Nanobody variants against a mycobacterial YbaB/EbfC protein

Target, a YbaB/EbfC DNA-binding family protein from Mycobacteriaceae: MDIPLHPAVVAEMARGQQFLERIRSARRNLEQLRVTVSCPDGDNTLVFDGDGMIVEASFAADLFDRYPGDKLSELLLAMSEEGYSQVSQHVSAQVAAVVEQR

Starting nanobody, numbered sequentially along the chain: QVQLVESGGALVQPGGSLRLSCAASGFTFSGYEMRWYRQAPGKEREWVAGITAAGRFTKYEDSVKGRFTISRDDARNTVYLQMNSLKPEDTAVYYCAKPDSLNPRGGYYYWGQGTQVTVSS

Predicted complex (target, then binder):
Amino acid sequence: MDIPLHPAVVAEMARGQQFLERIRSARRNLEQLRVTVSCPDGDNTLVFDGDGMIVEASFAADLFDRYPGDKLSELLLAMSEEGYSQVSQHVSAQVAAVVEQR
Amino acid sequence: QVQLVESGGALVQPGGSLRLSCAASGFTFSGYEMRWYRQAPGKEREWVAGITAAGRFTKYEDSVKGRFTISRDDARNTVYLQMNSLKPEDTAVYYCAKPDSLNPRGGYYYWGQGTQVTVSS
């Protein structure tokens, strides 16, 4: 003999399943996340993944002419700061989406 | 939704100055580099200036270097272009641009509607 669950229990089970699905969705989104950062003139790019790792870099042939010596170091640090900041913002948005459902 | 609204364009005489503003909303402004482009009649849109997210690095197209200054105010979500010693060849519609960093190939930008700058006597 099956005894039907109380409506409040059924509702709580449904909320749990929805929560798990939001976690799975956030994980998929972060695994697929790619953030592209460019230098101010647009010719040089870095691509970051959801862990903040650089997974692609593209540099123009005149990189060292445009950014000699210390300017290249400053550029790379600025692009890295920017990439990390944007990845962090997307991660935070995914976490917020998981926890904001009522 | 990303929105960029340029303002400050006007008619000025050669040698004059203008300050353009671009009010941004719909994203975390402090996390993104910002750029100015311009488009003269019959020409392709060209890059003018760029500023990094932290504001510590700026770059300019050669013809405006020394005359134009890009800056940002993260508290007001605004990027500026101060244009001095204006020339007739600076006549164009000026656009601010925010990169679409979620496009892995790059090259896509959100654009404002632009503001007209006309340099003529």

All structures here, and all gains, losses and ties in binding, are computational estimates and have not been measured.

1. R105N, in CDR3 of the binder, has essentially no predicted effect on binding to the target. A long, positively charged side chain gives way to a shorter, neutral amide. The binder has no reliable placement on the target with either residue, so no contact can be assigned to this position. The starting sequence remains the working design.

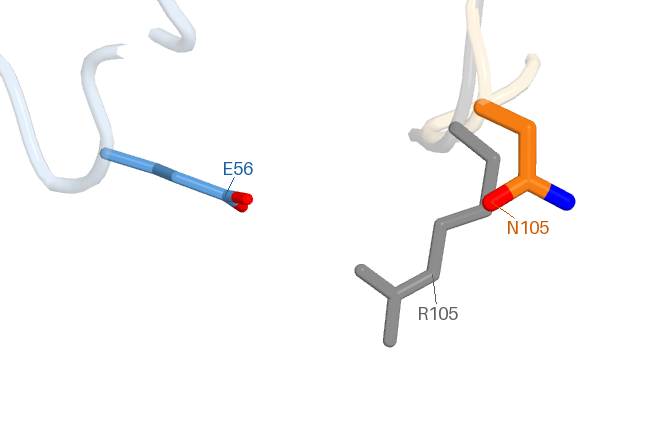
R105N is shown with target E56, with the old side chain in gray, the new one in orange and the target residue in blue. In every panel, a dashed line is a polar contact in that particular model; the description keeps to bonds found in a majority of the models.

2. When S101N goes into the binder, predicted affinity for the target falls. This CDR3 position stays polar, but its small hydroxyl is replaced by a bulkier amide with a different hydrogen-bonding geometry. Neither version settles into a dependable complex, so contacts cannot explain the drop. S101 stays.

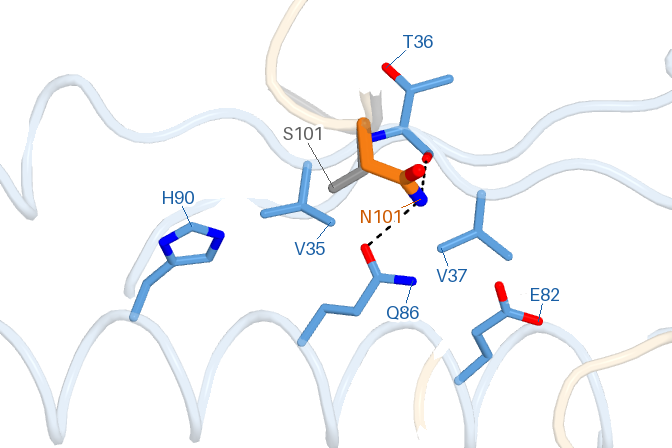
S101N is shown with target V35, T36, V37, E82, Q86 and H90.

3. Following T28D, computed affinity is maintained at about the level of the working design. The change puts a negative charge in CDR1 in place of a neutral, branched side chain. How the binder sits on the target is uncertain both before and after, so the tie says little about what this position prefers in a formed interface. T28 is kept.

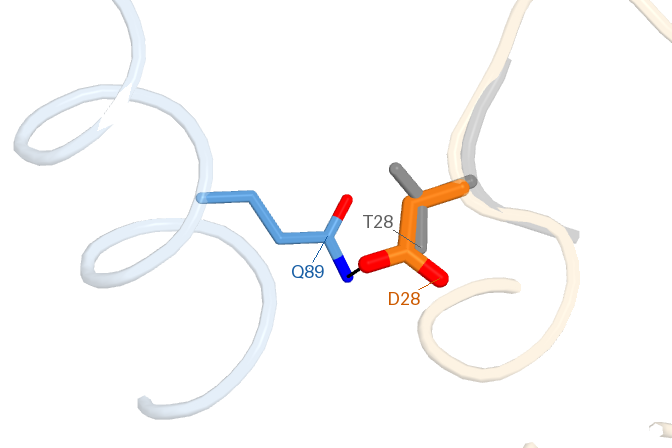
T28D is shown with target Q89.

4. N103S is predicted to be roughly neutral for binding. The working design gives no trustworthy contacts for this CDR3 asparagine, and in the variant the smaller serine only grazes target T36. That marginal contact comes with no clear advantage, and the change is not carried forward.

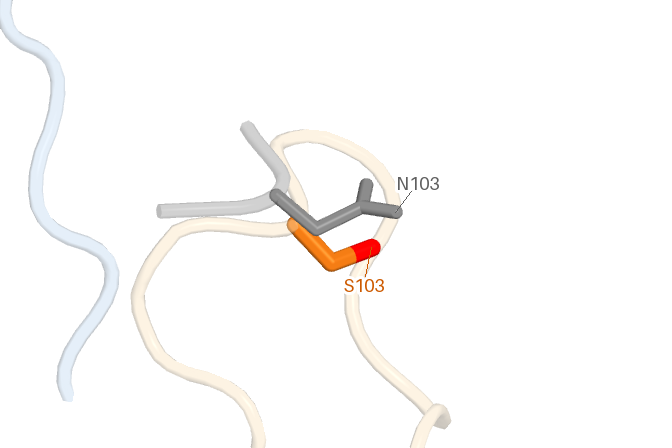
N103S is shown alone, with no target residue near enough to be drawn.

5. With Y32R in the binder, modelled affinity for the target falls. CDR1 gives up an aromatic ring and its hydroxyl for a flexible, positively charged side chain. The target has several acidic residues, but an added positive charge is not enough to help here. Both complexes are too uncertain to tie the loss to a particular contact. Y32 stays.

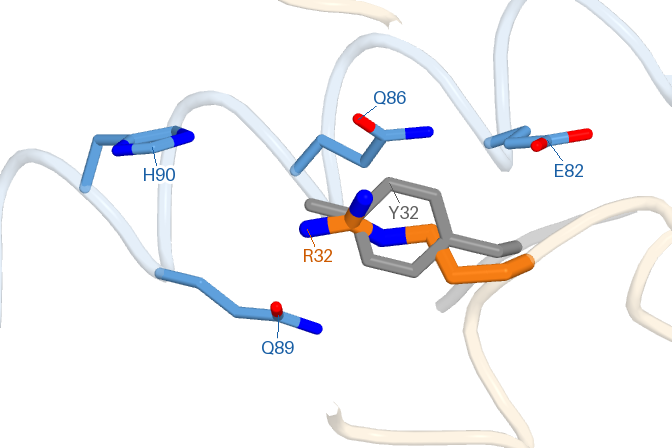
Y32R is shown with target E82, Q86, Q89 and H90.

6. Predicted affinity after G50M decreases relative to the working design. A long hydrophobic side chain appears at the start of CDR2, where glycine has none. Lack of room is one possible cause, but without a well-defined binding mode for either design this remains a guess. G50 is retained.

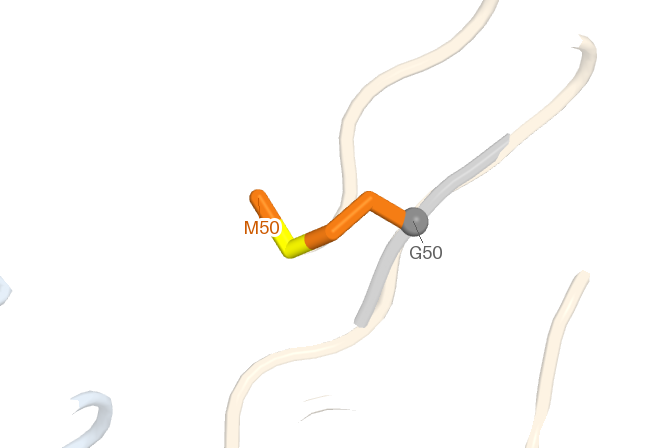
G50M is shown with the old binder laid onto the new pose and no target residue close enough to be drawn.

7. F57D is computed to be unfavorable for binding. In CDR2, a large nonpolar ring becomes a short carboxylate. Aspartate is costly to take out of water, so the result may mean that the position needs a nonpolar side chain, although neither model is dependable enough to show its partners. The working design is unchanged.

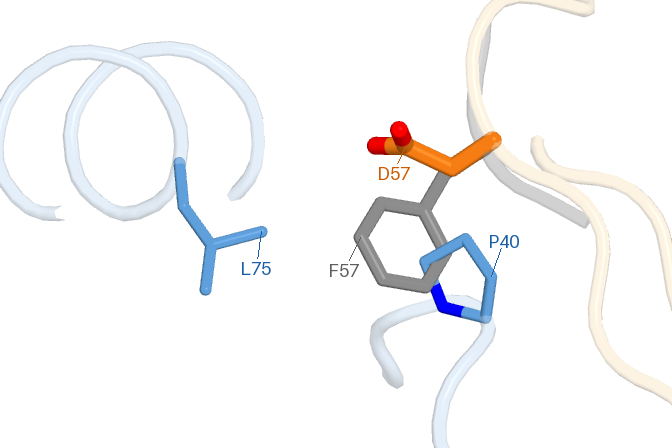
F57D is shown with target P40 and L75, with the old binder laid onto the new pose.

8. When F57W is put into the binder, expected affinity for the target falls. Tryptophan keeps the aromatic character of the position while making it wider. Again there is no reliable placement from which to read contacts. Taken with the aspartate result, this suggests that hydrophobic surface alone is insufficient and that size or shape also matters. The change is dropped.

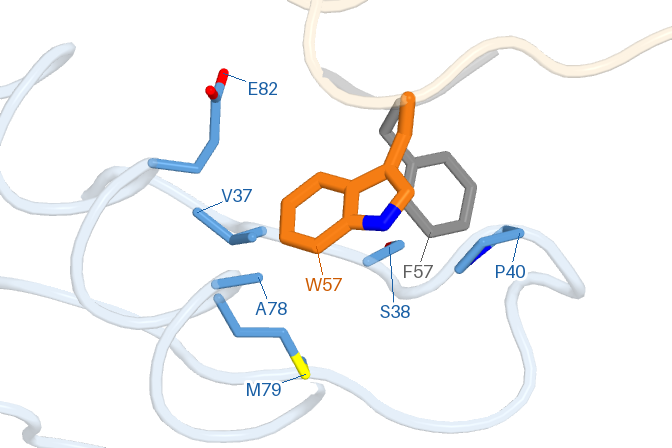
F57W is shown with target V37, S38, P40, A78, M79 and E82, with the old binder laid onto the new pose.

9. Following F57M, predicted affinity increases greatly over the working design. With phenylalanine the binder has no settled position on the target. With methionine it takes up a defined one, and M57 rests against target Y67, E74 and L75. The tyrosine ring, the leucine and the aliphatic part of the glutamate can offer a largely nonpolar surface where a target loop meets a helix. A slender, flexible side chain plausibly adapts to that surface better than the rigid rings of phenylalanine and tryptophan or the charge of aspartate. F57M enters the working design.

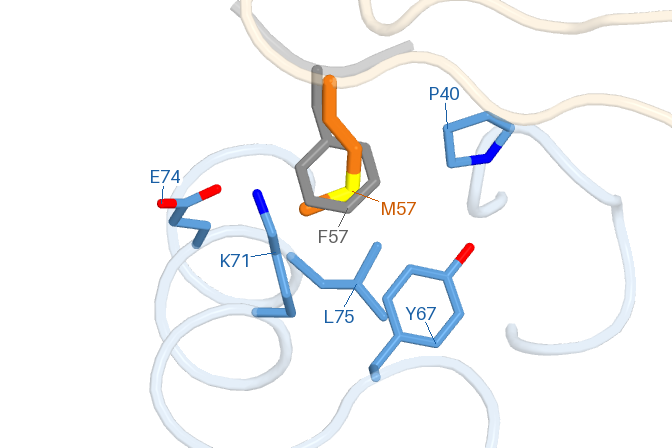
F57M is shown with target P40, Y67, K71, E74 and L75.

10. Y32L is predicted to be strongly unfavorable. In the working design, binder Y32 lies against Q86 on a target helix, whereas leucine keeps no consistent contact with the target. Its CDR1 neighbors suffer too. Binder G31 loses its backbone hydrogen bond to target Q86, and binder E33 loses both its backbone hydrogen bond and its packing with target E82, while the two negative side chains end up close together. The tyrosine therefore seems to help position this stretch of the loop as well as making its own contact. Y32 stays.

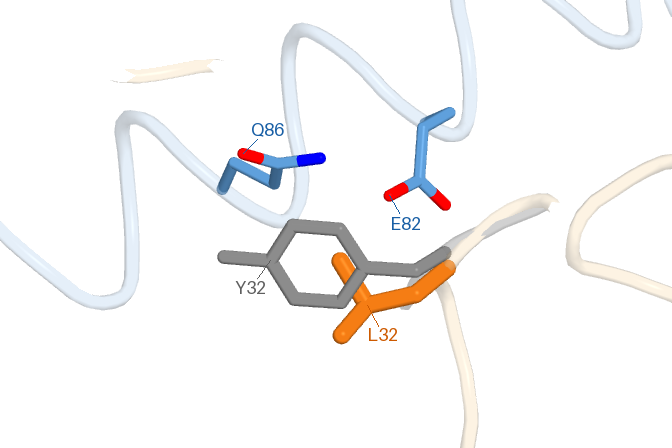
Y32L is shown with target E82 and Q86.

11. When G50V goes into the binder, computed affinity falls sharply. Binder G50 only brushes target P40, yet with valine in its place the complex no longer has a reliable arrangement. Since methionine also fares worse than glycine here, the likely reading is that the absence of a side chain leaves space for the target loop around P40 to approach. A residue with very little contact can still be hard to replace. G50 is kept.

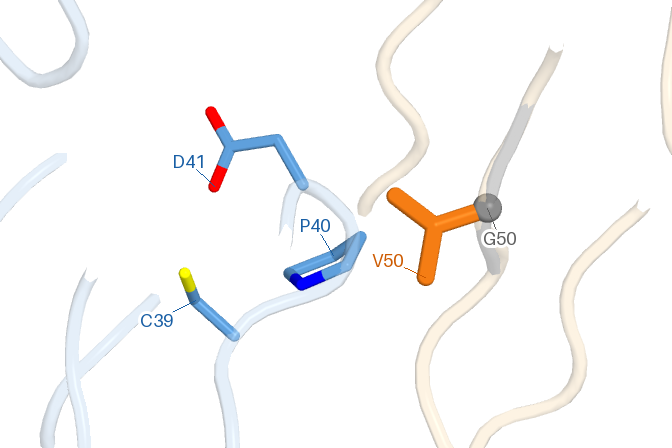
G50V is shown with target C39, P40 and D41, with the variant laid onto the earlier design's pose.

12. Modelled affinity after Y32F decreases against the working design. Phenylalanine still lies against target Q86, as tyrosine does, and the loss is smaller than with leucine, which fits a role for the aromatic ring. The only chemical difference is the missing hydroxyl, and the contacts do not explain why it matters. Tyrosine remains at binder position 32.

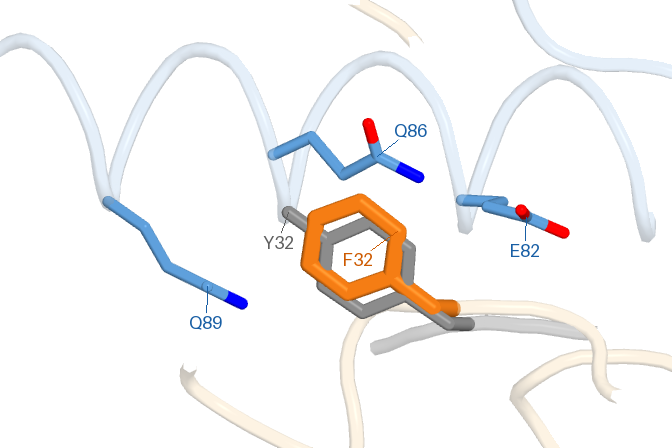
Y32F is shown with target E82, Q86 and Q89.

13. G55R is favorable for predicted binding. This CDR2 glycine has no lasting contact with the target, while arginine lies along target L77 and A78 and forms a salt bridge with target E81. Nearby, binder A54 gains packing against target A78 and E81, and binder A53 gains a backbone hydrogen bond to target E82. In exchange, binder R56 gives up its own salt bridge with target E81, and binder E33 loses its backbone hydrogen bond and packing with target E82. Because the salt bridge simply changes hands, the gain probably comes from the closer fit of CDR2 to the helix, where arginine suits both the nonpolar patch and the acid beside it. G55R joins F57M in the working design.

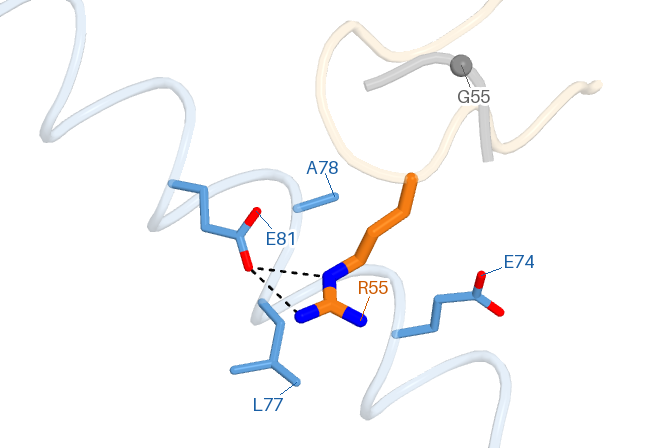
G55R is shown with target E74, L77, A78 and E81, with the old binder laid onto the new pose.

14. With Y32T in the binder, predicted affinity falls steeply. The packing of tyrosine against target Q86 is reduced to glancing contacts with target E82 and Q86. Binder E33 gains a hydrogen bond to target S38 and recovers its backbone hydrogen bond to target E82, but its charge now sits close to that same glutamate. In CDR2, A53 and A54 lose their backbone hydrogen bonds to target E82, and A53 also loses its packing there. A small branched residue apparently cannot stand in for the ring, and the disturbance reaches a second loop. The change is rejected.

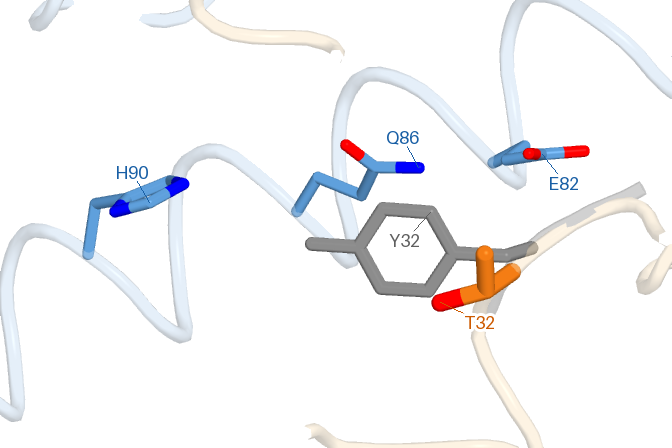
Y32T is shown with target E82, Q86 and H90.

15. Following E33T, computed affinity increases relative to the working design. The CDR1 glutamate only skims target S38, C39, P40 and E82. Threonine hydrogen-bonds to target E82 through both its backbone and its side chain, although binder A54 loses its backbone hydrogen bond to that residue. The likely benefit is that a short, neutral hydrogen-bond donor now faces the target carboxylate, in place of an acid that could not approach without repulsion. E33T is carried forward with G55R and F57M.

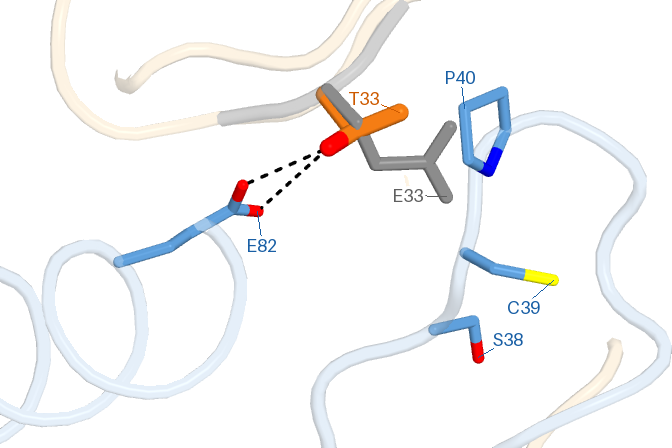
E33T is shown with target S38, C39, P40 and E82.

16. When G31T is put into the binder, predicted affinity holds about level. The backbone hydrogen bond from this CDR1 position to target Q86 survives, and the new side chain adds packing against target S85. Meanwhile, binder A53 loses its packing against target E82. The gain and the loss may offset each other, and the working design keeps G31.

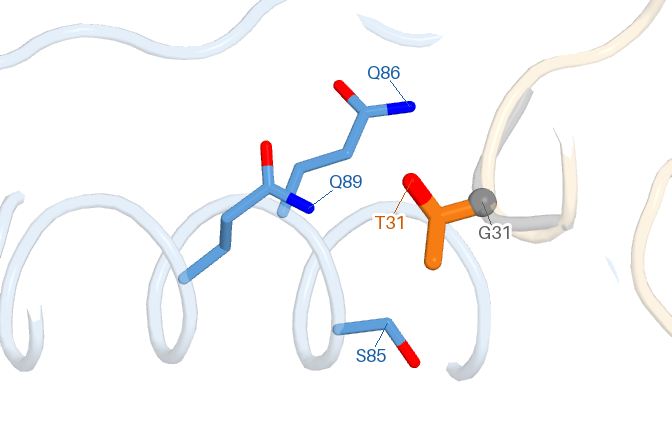
G31T is shown with target S85, Q86 and Q89.

The best design of the series carries E33T/G55R/F57M. It is predicted to bind far better than the starting nanobody, and its interface is modelled with confidence.

Final sequence: QVQLVESGGALVQPGGSLRLSCAASGFTFSGYTMRWYRQAPGKEREWVAGITAARRMTKYEDSVKGRFTISRDDARNTVYLQMNSLKPEDTAVYYCAKPDSLNPRGGYYYWGQGTQVTVSS

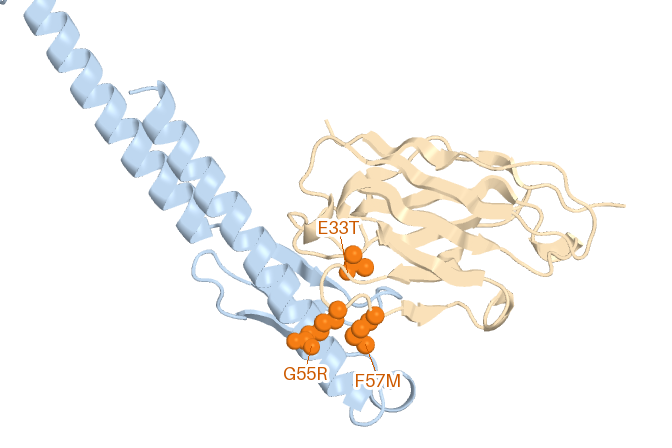
The whole final complex is shown with the target in pale blue, the binder in pale orange and the side chains of E33T/G55R/F57M as orange spheres.

Against this target, the predictions favor a CDR2 that combines adaptable nonpolar packing with a well-placed positive charge. The largest gain comes from methionine at binder position 57, against target Y67, E74 and L75. Arginine at binder position 55 covers target L77 and A78 and pairs with target E81, while the binder's small A53 and A54 fit against the same helix. In CDR1, the predictions favor a short neutral donor at position 33, with threonine bonding to target E82, and tyrosine at position 32, lying against target Q86 beside the backbone hydrogen bond from binder G31.

The target loop around P40 is the other main anchor in the model. Binder R35 and W47 hydrogen-bond to its backbone, and binder W47, T52 and K59 pack around the proline, with glycine preferred at binder position 50 nearby. Binder K59 also reaches target R66 and Y67. Elsewhere, binder T28 engages target Q89, binder S101 bonds to target T36 and Q86, binder L102 rests on target H90, and binder N103 makes a backbone hydrogen bond to target T36. Side-chain preferences at these supporting positions are less certain, since apart from G50 they are either untested or varied only before the binder has a defined placement.

The predictions disfavor aspartate or an aromatic ring at binder position 57, added bulk at 50, an acid at 33 facing target E82 and, more tentatively, asparagine at 101. They also disfavor every replacement tried for binder Y32, especially leucine and threonine. An added contact, as with threonine at binder position 31, need not improve predicted affinity, so each change is best judged together with what its neighbors gain or lose.